Researcher: The target is a CHRD domain-containing protein from Sinorhizobium, possibly just one domain of it, and the binder is a nanobody.

Target sequence: MPANDSAASGSGNITLDTDAKKLTWTVTSSGLSGEATAAHFHGPAAPGENASPVVDISKSIASGSAEITDQHLADLQSGKWYLNIHTAKFPDGEIRGQLEKAQ

Starting nanobody: QVQLQESGGGLVQPGGSLRLSCAASGRTSNPYGMSWFRQAPGKEREFVATAEFIGGGTFYADSVQGRFTVSRDNAKNTVYLQMNSLKPEDTAVYYCAIYGESEYGDWRYYWGQGTQVTVSS

Structure prediction before any mutation:
Amino acid sequence: MPANDSAASGSGNITLDTDAKKLTWTVTSSGLSGEATAAHFHGPAAPGENASPVVDISKSIASGSAEITDQHLADLQSGKWYLNIHTAKFPDGEIRGQLEKAQ
Amino acid sequence: QVQLQESGGGLVQPGGSLRLSCAASGRTSNPYGMSWFRQAPGKEREFVATAEFIGGGTFYADSVQGRFTVSRDNAKNTVYLQMNSLKPEDTAVYYCAIYGESEYGDWRYYWGQGTQVTVSS
Repeated sequence: MPANDSAASGSGNITLDTDAKKLTWTVTSSGLSGEATAAHFHGPAAPGENASPVVDISKSIASGSAEITDQHLADLQSGKWYLNIHTAKFPDGEIRGQLEKAQ
Repeated sequence: QVQLQESGGGLVQPGGSLRLSCAASGRTSNPYGMSWFRQAPGKEREFVATAEFIGGGTFYADSVQGRFTVSRDNAKNTVYLQMNSLKPEDTAVYYCAIYGESEYGDWRYYWGQGTQVTVSS
């Protein structure tokens, strides 16, 4: 995500069903310049690294679920997925945050 | 650098159908998929649909689910949006976009110029 001057913040919390290979997410954000137009989860990447998108969550940004592979599970469990949210003012991405497991 | 050209927009009556095309030329690294967005006058651009390149997944905004279908023709490097049962609220400029990796490793959308769809009596 290119650097920008937005004061927005956001986070993604996930729940993993390792038997069903299912990811459930809740994404919260504050201070966005407008409605989110698209969002993706990316991985594997440590903080400060970039990676390919793995899930397009644009249909249901705030919450939803998706089937995932064994590799996706491993990457998620090691904290290597991040969220990127796009808005009209920041079409290249307004916020980025590493995904955290819900406790 | 990838370039996108939409076509197929026009004027249609409520209940009618249109098929939009998005032809891609040039390159982007590691393209994830092609998406359709739309922007009505005075409104923000909103997500419509995605066709993923790997895995073949398709996803739709709730407002178009069951009415719109996205598909690919890999040989022509083209994505289509079949729009059925059109309503006046579907009136907008429709943009196609590829989500892909930039030369700096960031992931971004590459946008087309848009095609107008007008649904009115």

Where is the site?

Modeller: It spans target strand residues, including Thr37, His40, His42, Asp56 and His86, and loop residues, including Asn50 to Pro53, Ser58, Lys59, Pro91 and Asp92. Numbering runs sequentially along each chain, without an antibody scheme. None of these binders has been made or assayed, so structures and outcomes alike are predictions.

Researcher: Each mutant builds on the best design so far, the incumbent. What does E52K+F59R do to the starting nanobody?

Modeller: It is predicted to improve binding, and both CDR2 edits carry forward. Glu52 only grazes the target's Asp56, whereas Lys52 forms a salt bridge with it, replacing a like charge with an opposite one. Phe59 has no steady partner, while Arg59 hydrogen-bonds to the backbone of target Thr37 and lies against Ser58 and Lys59. Other contacts rearrange too, with binder Tyr32 trading target Asp56 for His40. Both edits make chemical sense, but neither can take the credit alone.

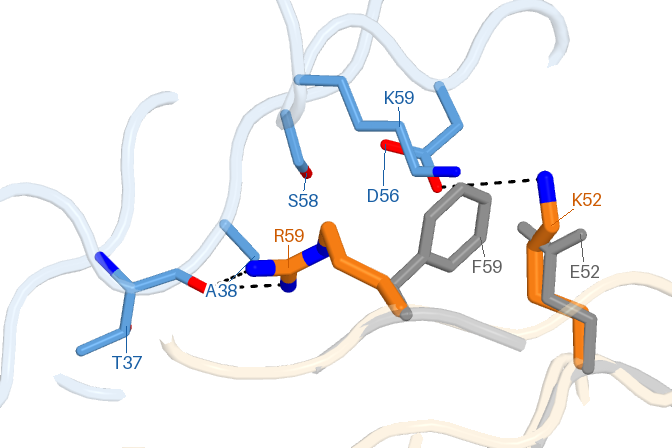
E52K+F59R, with old side chains in gray laid onto the new pose, new ones in orange, and target Thr37, Ala38, Asp56, Ser58 and Lys59 in blue. Only one of the repeated predictions is pictured each time, with dashes for its possible hydrogen bonds; the text goes by what most predictions agree on, which may be fewer bonds.

Researcher: What about Y32W, in CDR1?

Modeller: Predicted affinity decreases sharply. Tyr32 rests against the target's His40 and Pro53, and with tryptophan the nanobody has no reliable placement. The larger double ring may not fit where the tyrosine sits.

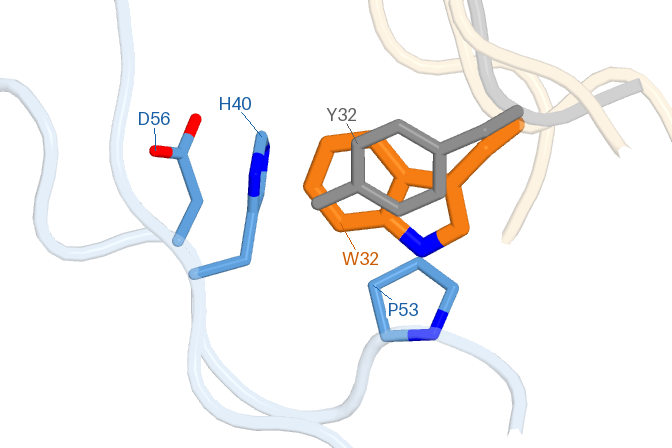
Y32W beside target His40, Pro53 and Asp56.

Researcher: And T58W, in CDR2?

Modeller: That is computed to be unfavorable, so the incumbent stays. Thr58 only brushes target Lys59, and the mutant's pose is uncertain. So faint a contact doesn't explain the loss, though replacing a small, branched residue with a bulky one could disturb CDR2.

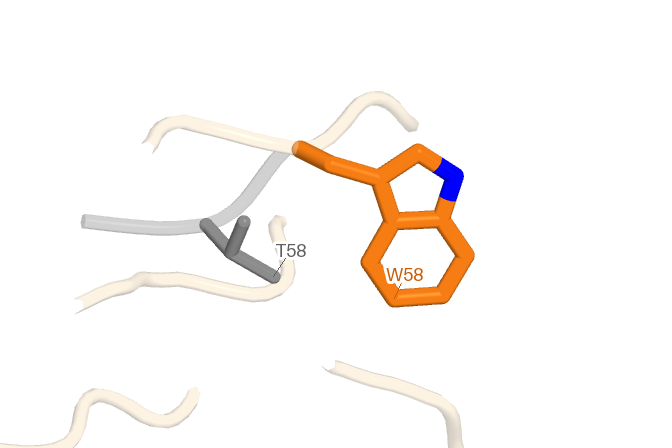
T58W, with no target residue close enough to draw.

Researcher: How does G105I+D106E fare in CDR3?

Modeller: The modelled interaction gets much weaker. Gly105 lightly touches target Asn50, and Asp106 skims Met1, Pro2 and Asn50. The mutant has no dependable pose to compare. Glycine allows backbone shapes that isoleucine resists, so loop strain is plausible, but either edit could be responsible.

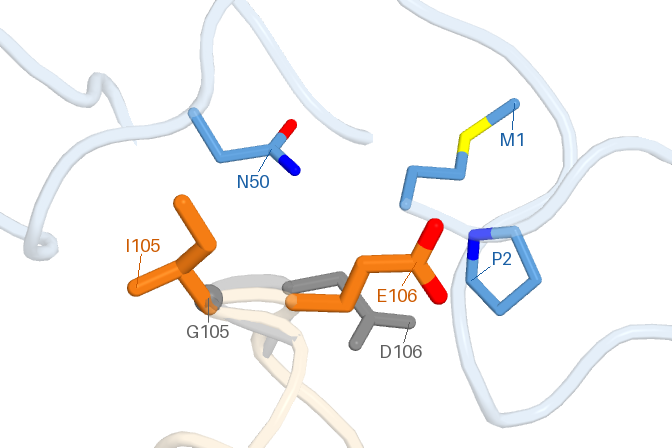
G105I+D106E near target Met1, Pro2 and Asn50.

Researcher: Further along that loop, what happens with W107T+R108N?

Modeller: The pair is predicted to be strongly deleterious. Trp107 lies against the target's His42, Ala51, Ser52 and Pro53 and hydrogen-bonds to the Ala51 backbone, while Arg108 makes a salt bridge with target Asp92. The mutant cannot be placed with confidence. It gives up both a broad ring and a positive charge, and their costs can't be separated here.

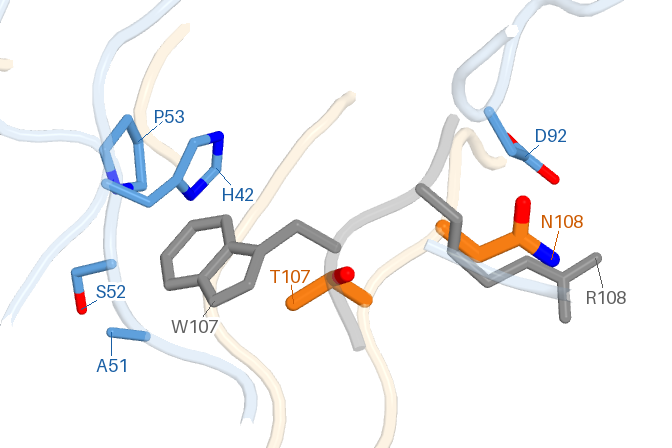
W107T+R108N laid onto the earlier pose, with target His42, Ala51, Ser52, Pro53 and Asp92.

Researcher: What does G105E do by itself?

Modeller: It is predicted to impair binding severely. Gly105's glancing contact with target Asn50 seems too little to account for that, and the mutant's binding mode is unresolved. Both mutants that replace this glycine fare badly, which suggests the loop needs its flexibility or small size.

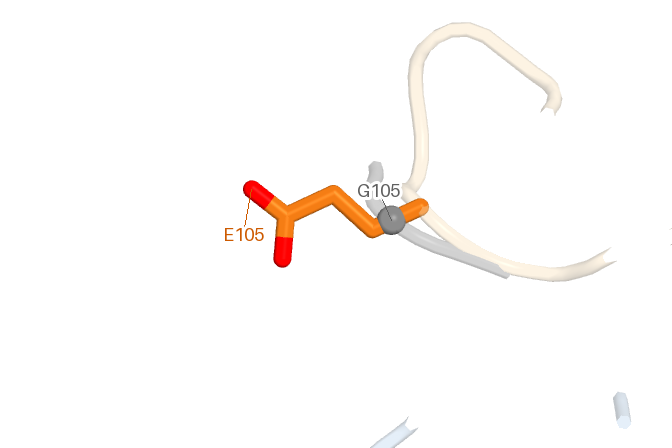
G105E, with no target residue within drawing range.

Researcher: And E103Y, also in CDR3?

Modeller: Predicted affinity increases greatly, making this the incumbent. Neither Glu103 nor Tyr103 holds a steady target contact, so direct contacts don't explain the gain. Elsewhere, binder Lys52 now packs against target Asp56 and binder Thr58 gains a backbone hydrogen bond with target Lys59, while binder Tyr99 loses its packing on His40 and a hydrogen bond to His86. The effect may come through loop shape or the removal of a negative charge.

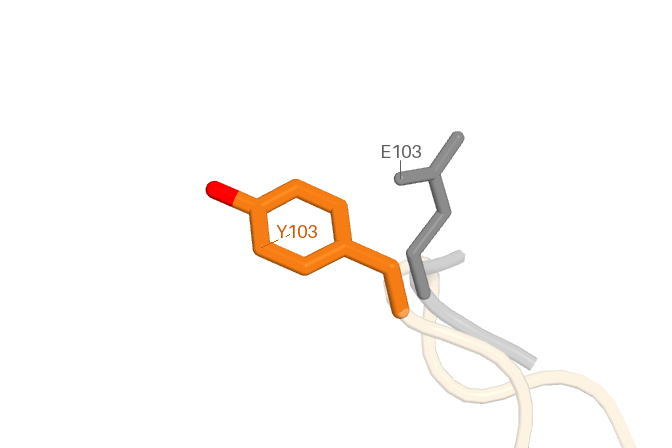
E103Y, with no target residue near enough to show.

Researcher: With Tyr103 in place, what comes of R59F+W107Y?

Modeller: It is computed to be highly unfavorable, and no trustworthy pose emerges. Arg59 and Trp107 hydrogen-bond to the target backbone at Thr37 and Ala51, respectively. Phenylalanine's side chain cannot make such a bond, and tyrosine holds its donor in a different place from tryptophan. Either change might do the damage.

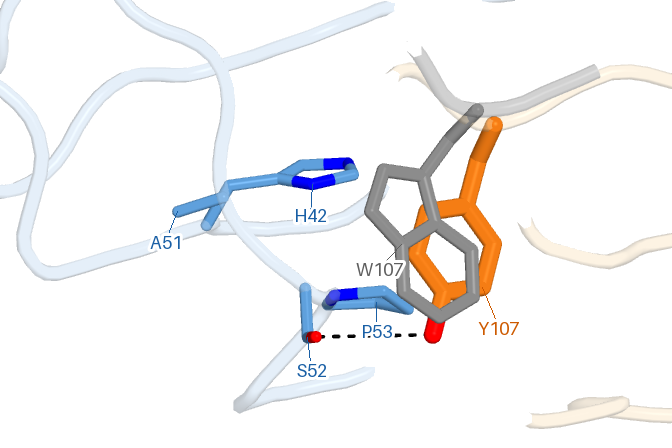
The W107Y edit with target His42, Ala51, Ser52 and Pro53.

Researcher: What about W107M alone?

Modeller: Predicted affinity drops steeply, and the pose is left in doubt. Methionine is hydrophobic, but it lacks the flat face that Trp107 sets against target His42 and Pro53, and it has no side-chain donor for the Ala51 backbone. Hydrophobicity alone appears insufficient here.

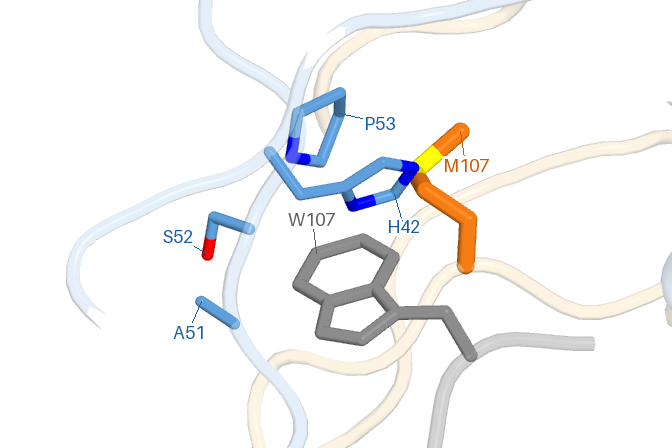
W107M beside target His42, Ala51, Ser52 and Pro53.

Researcher: How does Y32W behave on the present incumbent?

Modeller: Again it is predicted to be very deleterious. Tyr32 still sits against target His40 and Pro53, and the tryptophan mutant still finds no convincing placement. Having Tyr103 evidently doesn't make the larger ring acceptable.

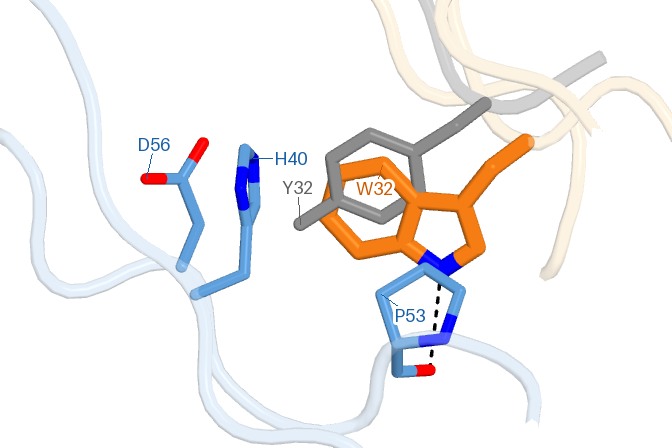
Y32W with target His40, Pro53 and Asp56.

Researcher: What of R59G+Y109E, spanning CDR2 and CDR3?

Modeller: The modelled interaction becomes far weaker, with no clear pose. Glycine removes the arginine side chain that reaches target Thr37, Ser58 and Lys59. Tyr109 leans on target Pro91 and makes a backbone hydrogen bond with Asp92, so glutamate would remove a ring and bring a negative charge near that aspartate. Both edits could contribute.

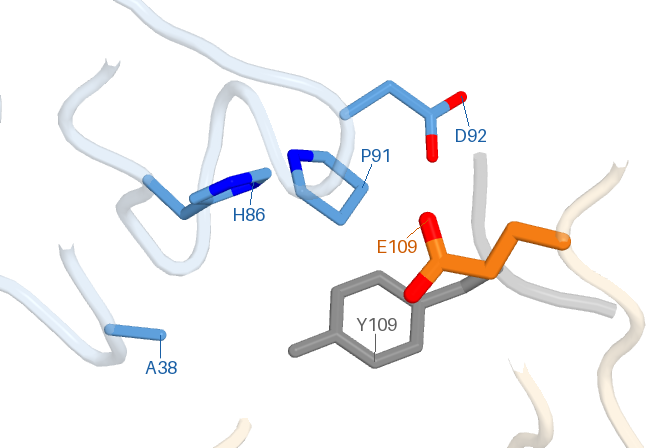
The Y109E edit laid onto the earlier pose, with target Ala38, His86, Pro91 and Asp92.

Researcher: Back in CDR1, what does Y32V do?

Modeller: It is predicted to impair binding greatly. The mutant's placement is uncertain, but valine is probably too short to span target His40 and Pro53 as Tyr32 does. With both a larger and a smaller residue losing, tyrosine's size and shape seem to matter.

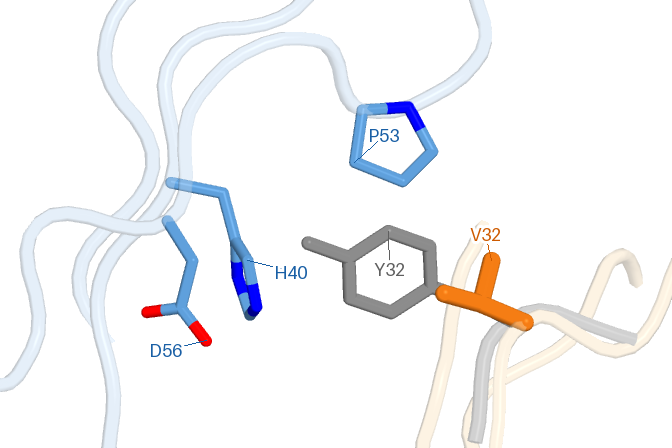
Y32V near target His40, Pro53 and Asp56.

Researcher: And Y109Q?

Modeller: This single edit is computed to be strongly unfavorable, and it leaves no reliable pose. Glutamine could in principle keep the backbone hydrogen bond with target Asp92, and it adds no charge. That points to the loss of the tyrosine ring against Pro91, since aromatic faces pack well on proline.

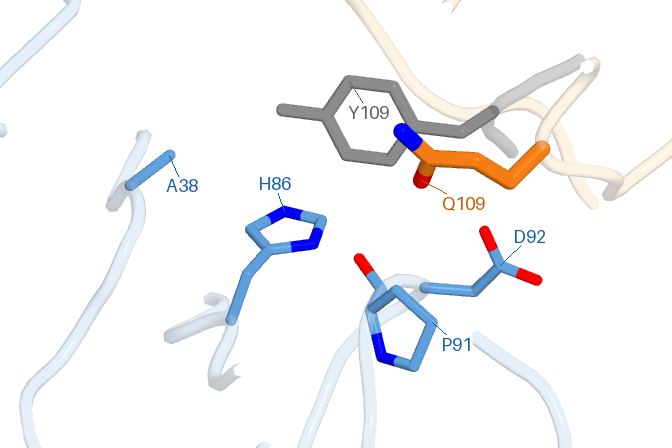
Y109Q laid onto the earlier pose, with target Ala38, His86, Pro91 and Asp92.

Researcher: What does W107Y do when Arg59 is kept?

Modeller: Predicted affinity still decreases by a wide margin, so this edit is harmful without R59F. No pose is well supported here. Tyrosine is aromatic, but it may not reproduce Trp107's combination of packing on target His42 and Ala51 to Pro53 with a bond to the Ala51 backbone.

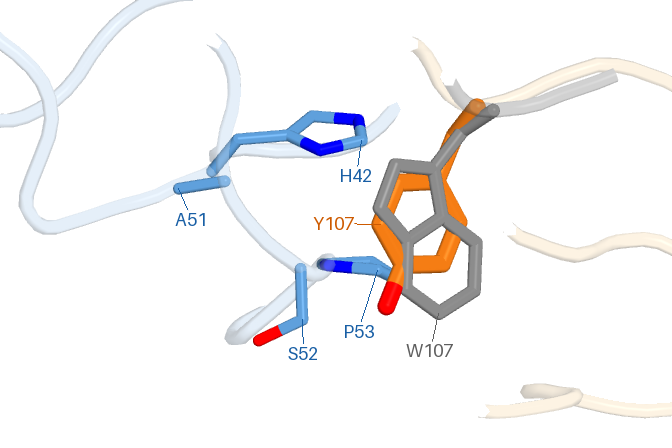
W107Y beside target His42, Ala51, Ser52 and Pro53.

Researcher: How about Y99H, early in CDR3?

Modeller: The modelled interaction weakens drastically. Tyr99 nestles among the target's His42, Pro53 and His86, whereas the mutant can't be positioned reliably. A smaller, more polar ring probably fills this histidine-rich patch less well.

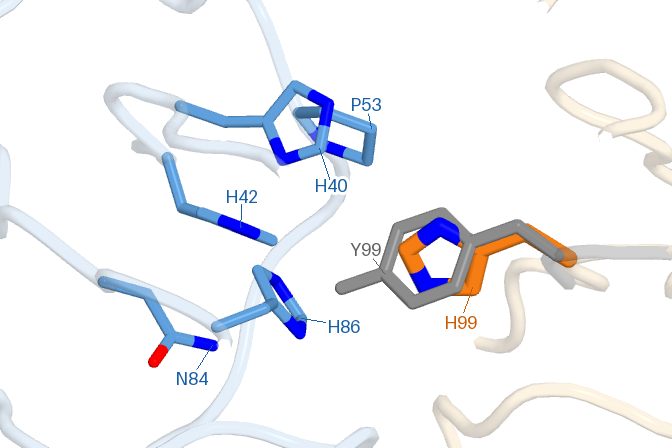
Y99H laid onto the earlier pose, with target His40, His42, Pro53, Asn84 and His86.

Researcher: What follows from the charge reversal D106R?

Modeller: It is predicted to be highly deleterious. Asp106 barely reaches target Asn50, and Arg106 only grazes Met1, Pro2 and Asn50, while binder Tyr99 regains packing on target His40. These contacts don't explain so large a loss.

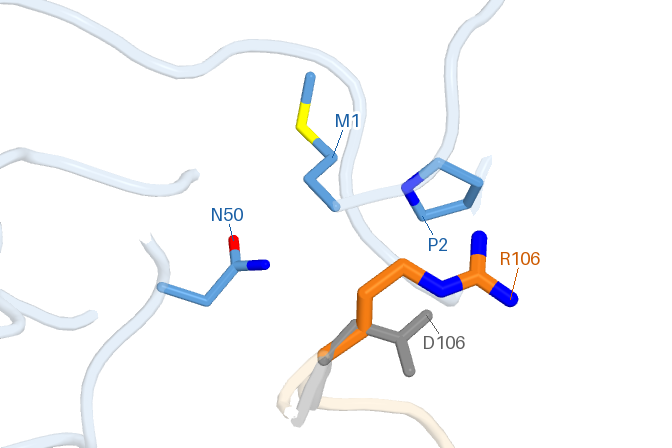
D106R near target Met1, Pro2 and Asn50.

Researcher: And G33S, in CDR1?

Modeller: That edit is predicted to be beneficial, and it joins the incumbent. Neither glycine nor serine steadily contacts the target. Binder Tyr99 picks up packing on target His40, but it does so with D106R too, so that alone is no explanation. Serine might steady the loop next to Tyr32.

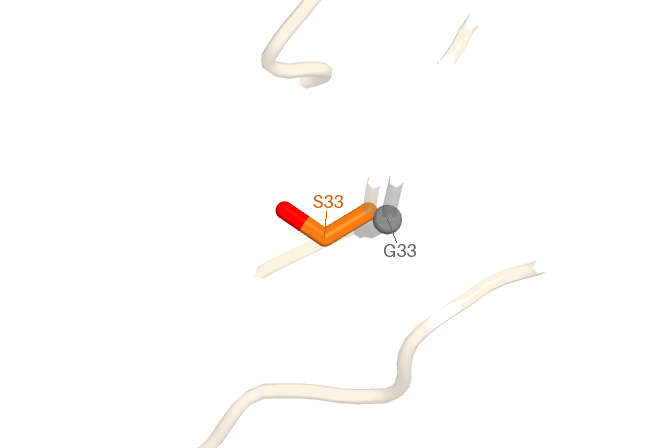
G33S, with no target residue close enough to appear.

Researcher: On that background, what does R59Q do?

Modeller: Predicted affinity falls a long way. Arg59 bonds to the backbone of target Thr37 and lies along Ser58 and Lys59, whereas Gln59 bonds to the Asp56 backbone and the pose shifts. Binder Lys52 loses its salt bridge to Asp56, and binder Tyr32 and Phe47 come off His40 and Thr37. Framework residues Phe37, Glu44 and Phe47 gain packing on target Ala38, Glu35 and Ser58, respectively, apparently without compensating. Arginine's reach may help hold the whole nanobody in register.

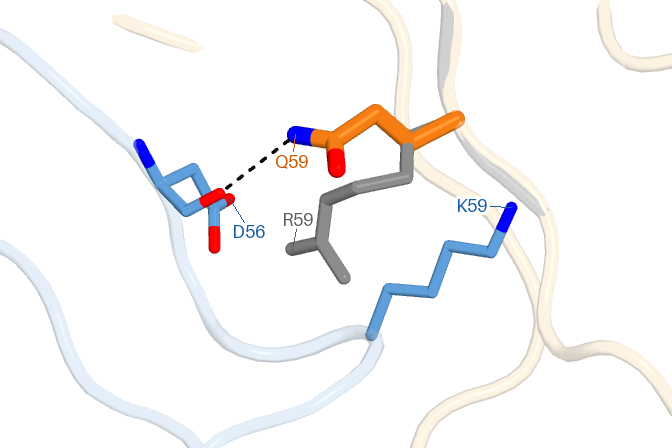
R59Q, with the old binder laid onto the new pose, beside target Asp56 and Lys59.

Researcher: What about W107Y now that Ser33 is present?

Modeller: Once more it is computed to be very unfavorable. This time there is a pose to read: Tyr107 packs on the same target residues as tryptophan, His42, Ala51, Ser52 and Pro53, but lacks the hydrogen bond to the Ala51 backbone. Binder Tyr99 gains a bond to target His86 without rescuing the mutant. Tryptophan's ring NH, perhaps with its larger surface, seems to be what the replacements miss.

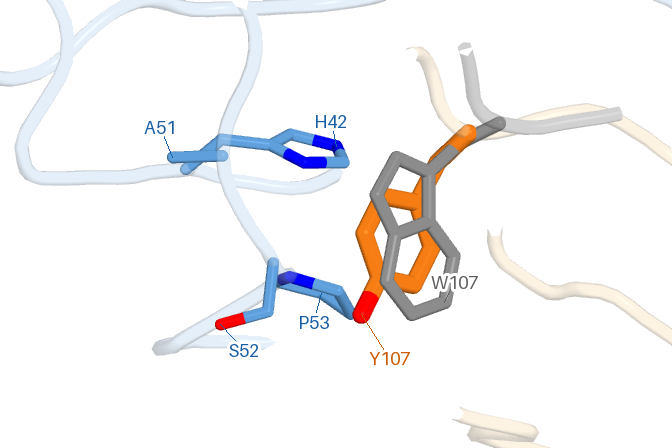
W107Y with target His42, Ala51, Ser52 and Pro53.

Researcher: Which design is best overall?

Modeller: The one carrying G33S+E52K+F59R+E103Y. Its predicted binding is far better than the starting nanobody's, and its interface is modelled with confidence.

Final nanobody: QVQLQESGGGLVQPGGSLRLSCAASGRTSNPYSMSWFRQAPGKEREFVATAKFIGGGTRYADSVQGRFTVSRDNAKNTVYLQMNSLKPEDTAVYYCAIYGESYYGDWRYYWGQGTQVTVSS

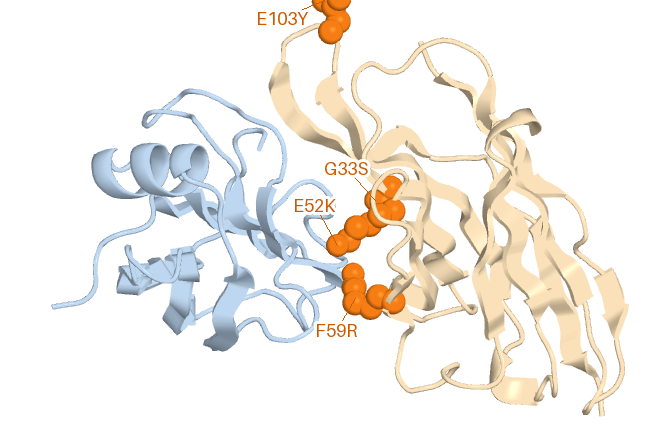
The final complex, with the target in pale blue, the binder in pale orange and the side chains of G33S+E52K+F59R+E103Y as orange spheres.

Researcher: So what does this target want from a binder?

Modeller: The predictions favor aromatic rings of particular shapes against its histidines and prolines. Binder Tyr32 covers target His40 and Pro53, and Tyr99 sits among His40, His42, Pro53 and His86. Binder Trp107 covers His42 and the Ala51 to Pro53 stretch while bonding to its backbone, and Tyr109 rests on Pro91. From the framework, Phe37 and Phe47 meet target Thr37 and Trp111 meets Pro91, though no mutant probes them.

In CDR2, they favor long, positive side chains: Lys52 to pair with target Asp56, and Arg59 to reach the Thr37 backbone, although Lys52 is never assessed alone. They also favor Ser33 and Tyr103 in the binder, presumably for indirect reasons.

They argue against resizing or removing the rings at binder positions 32, 99, 107 and 109, even by swapping one aromatic for another, and against shortening Arg59 or putting tryptophan at 58. They also favor leaving Gly105 and Asp106 alone, because a residue that hardly touches the target can still be costly to replace.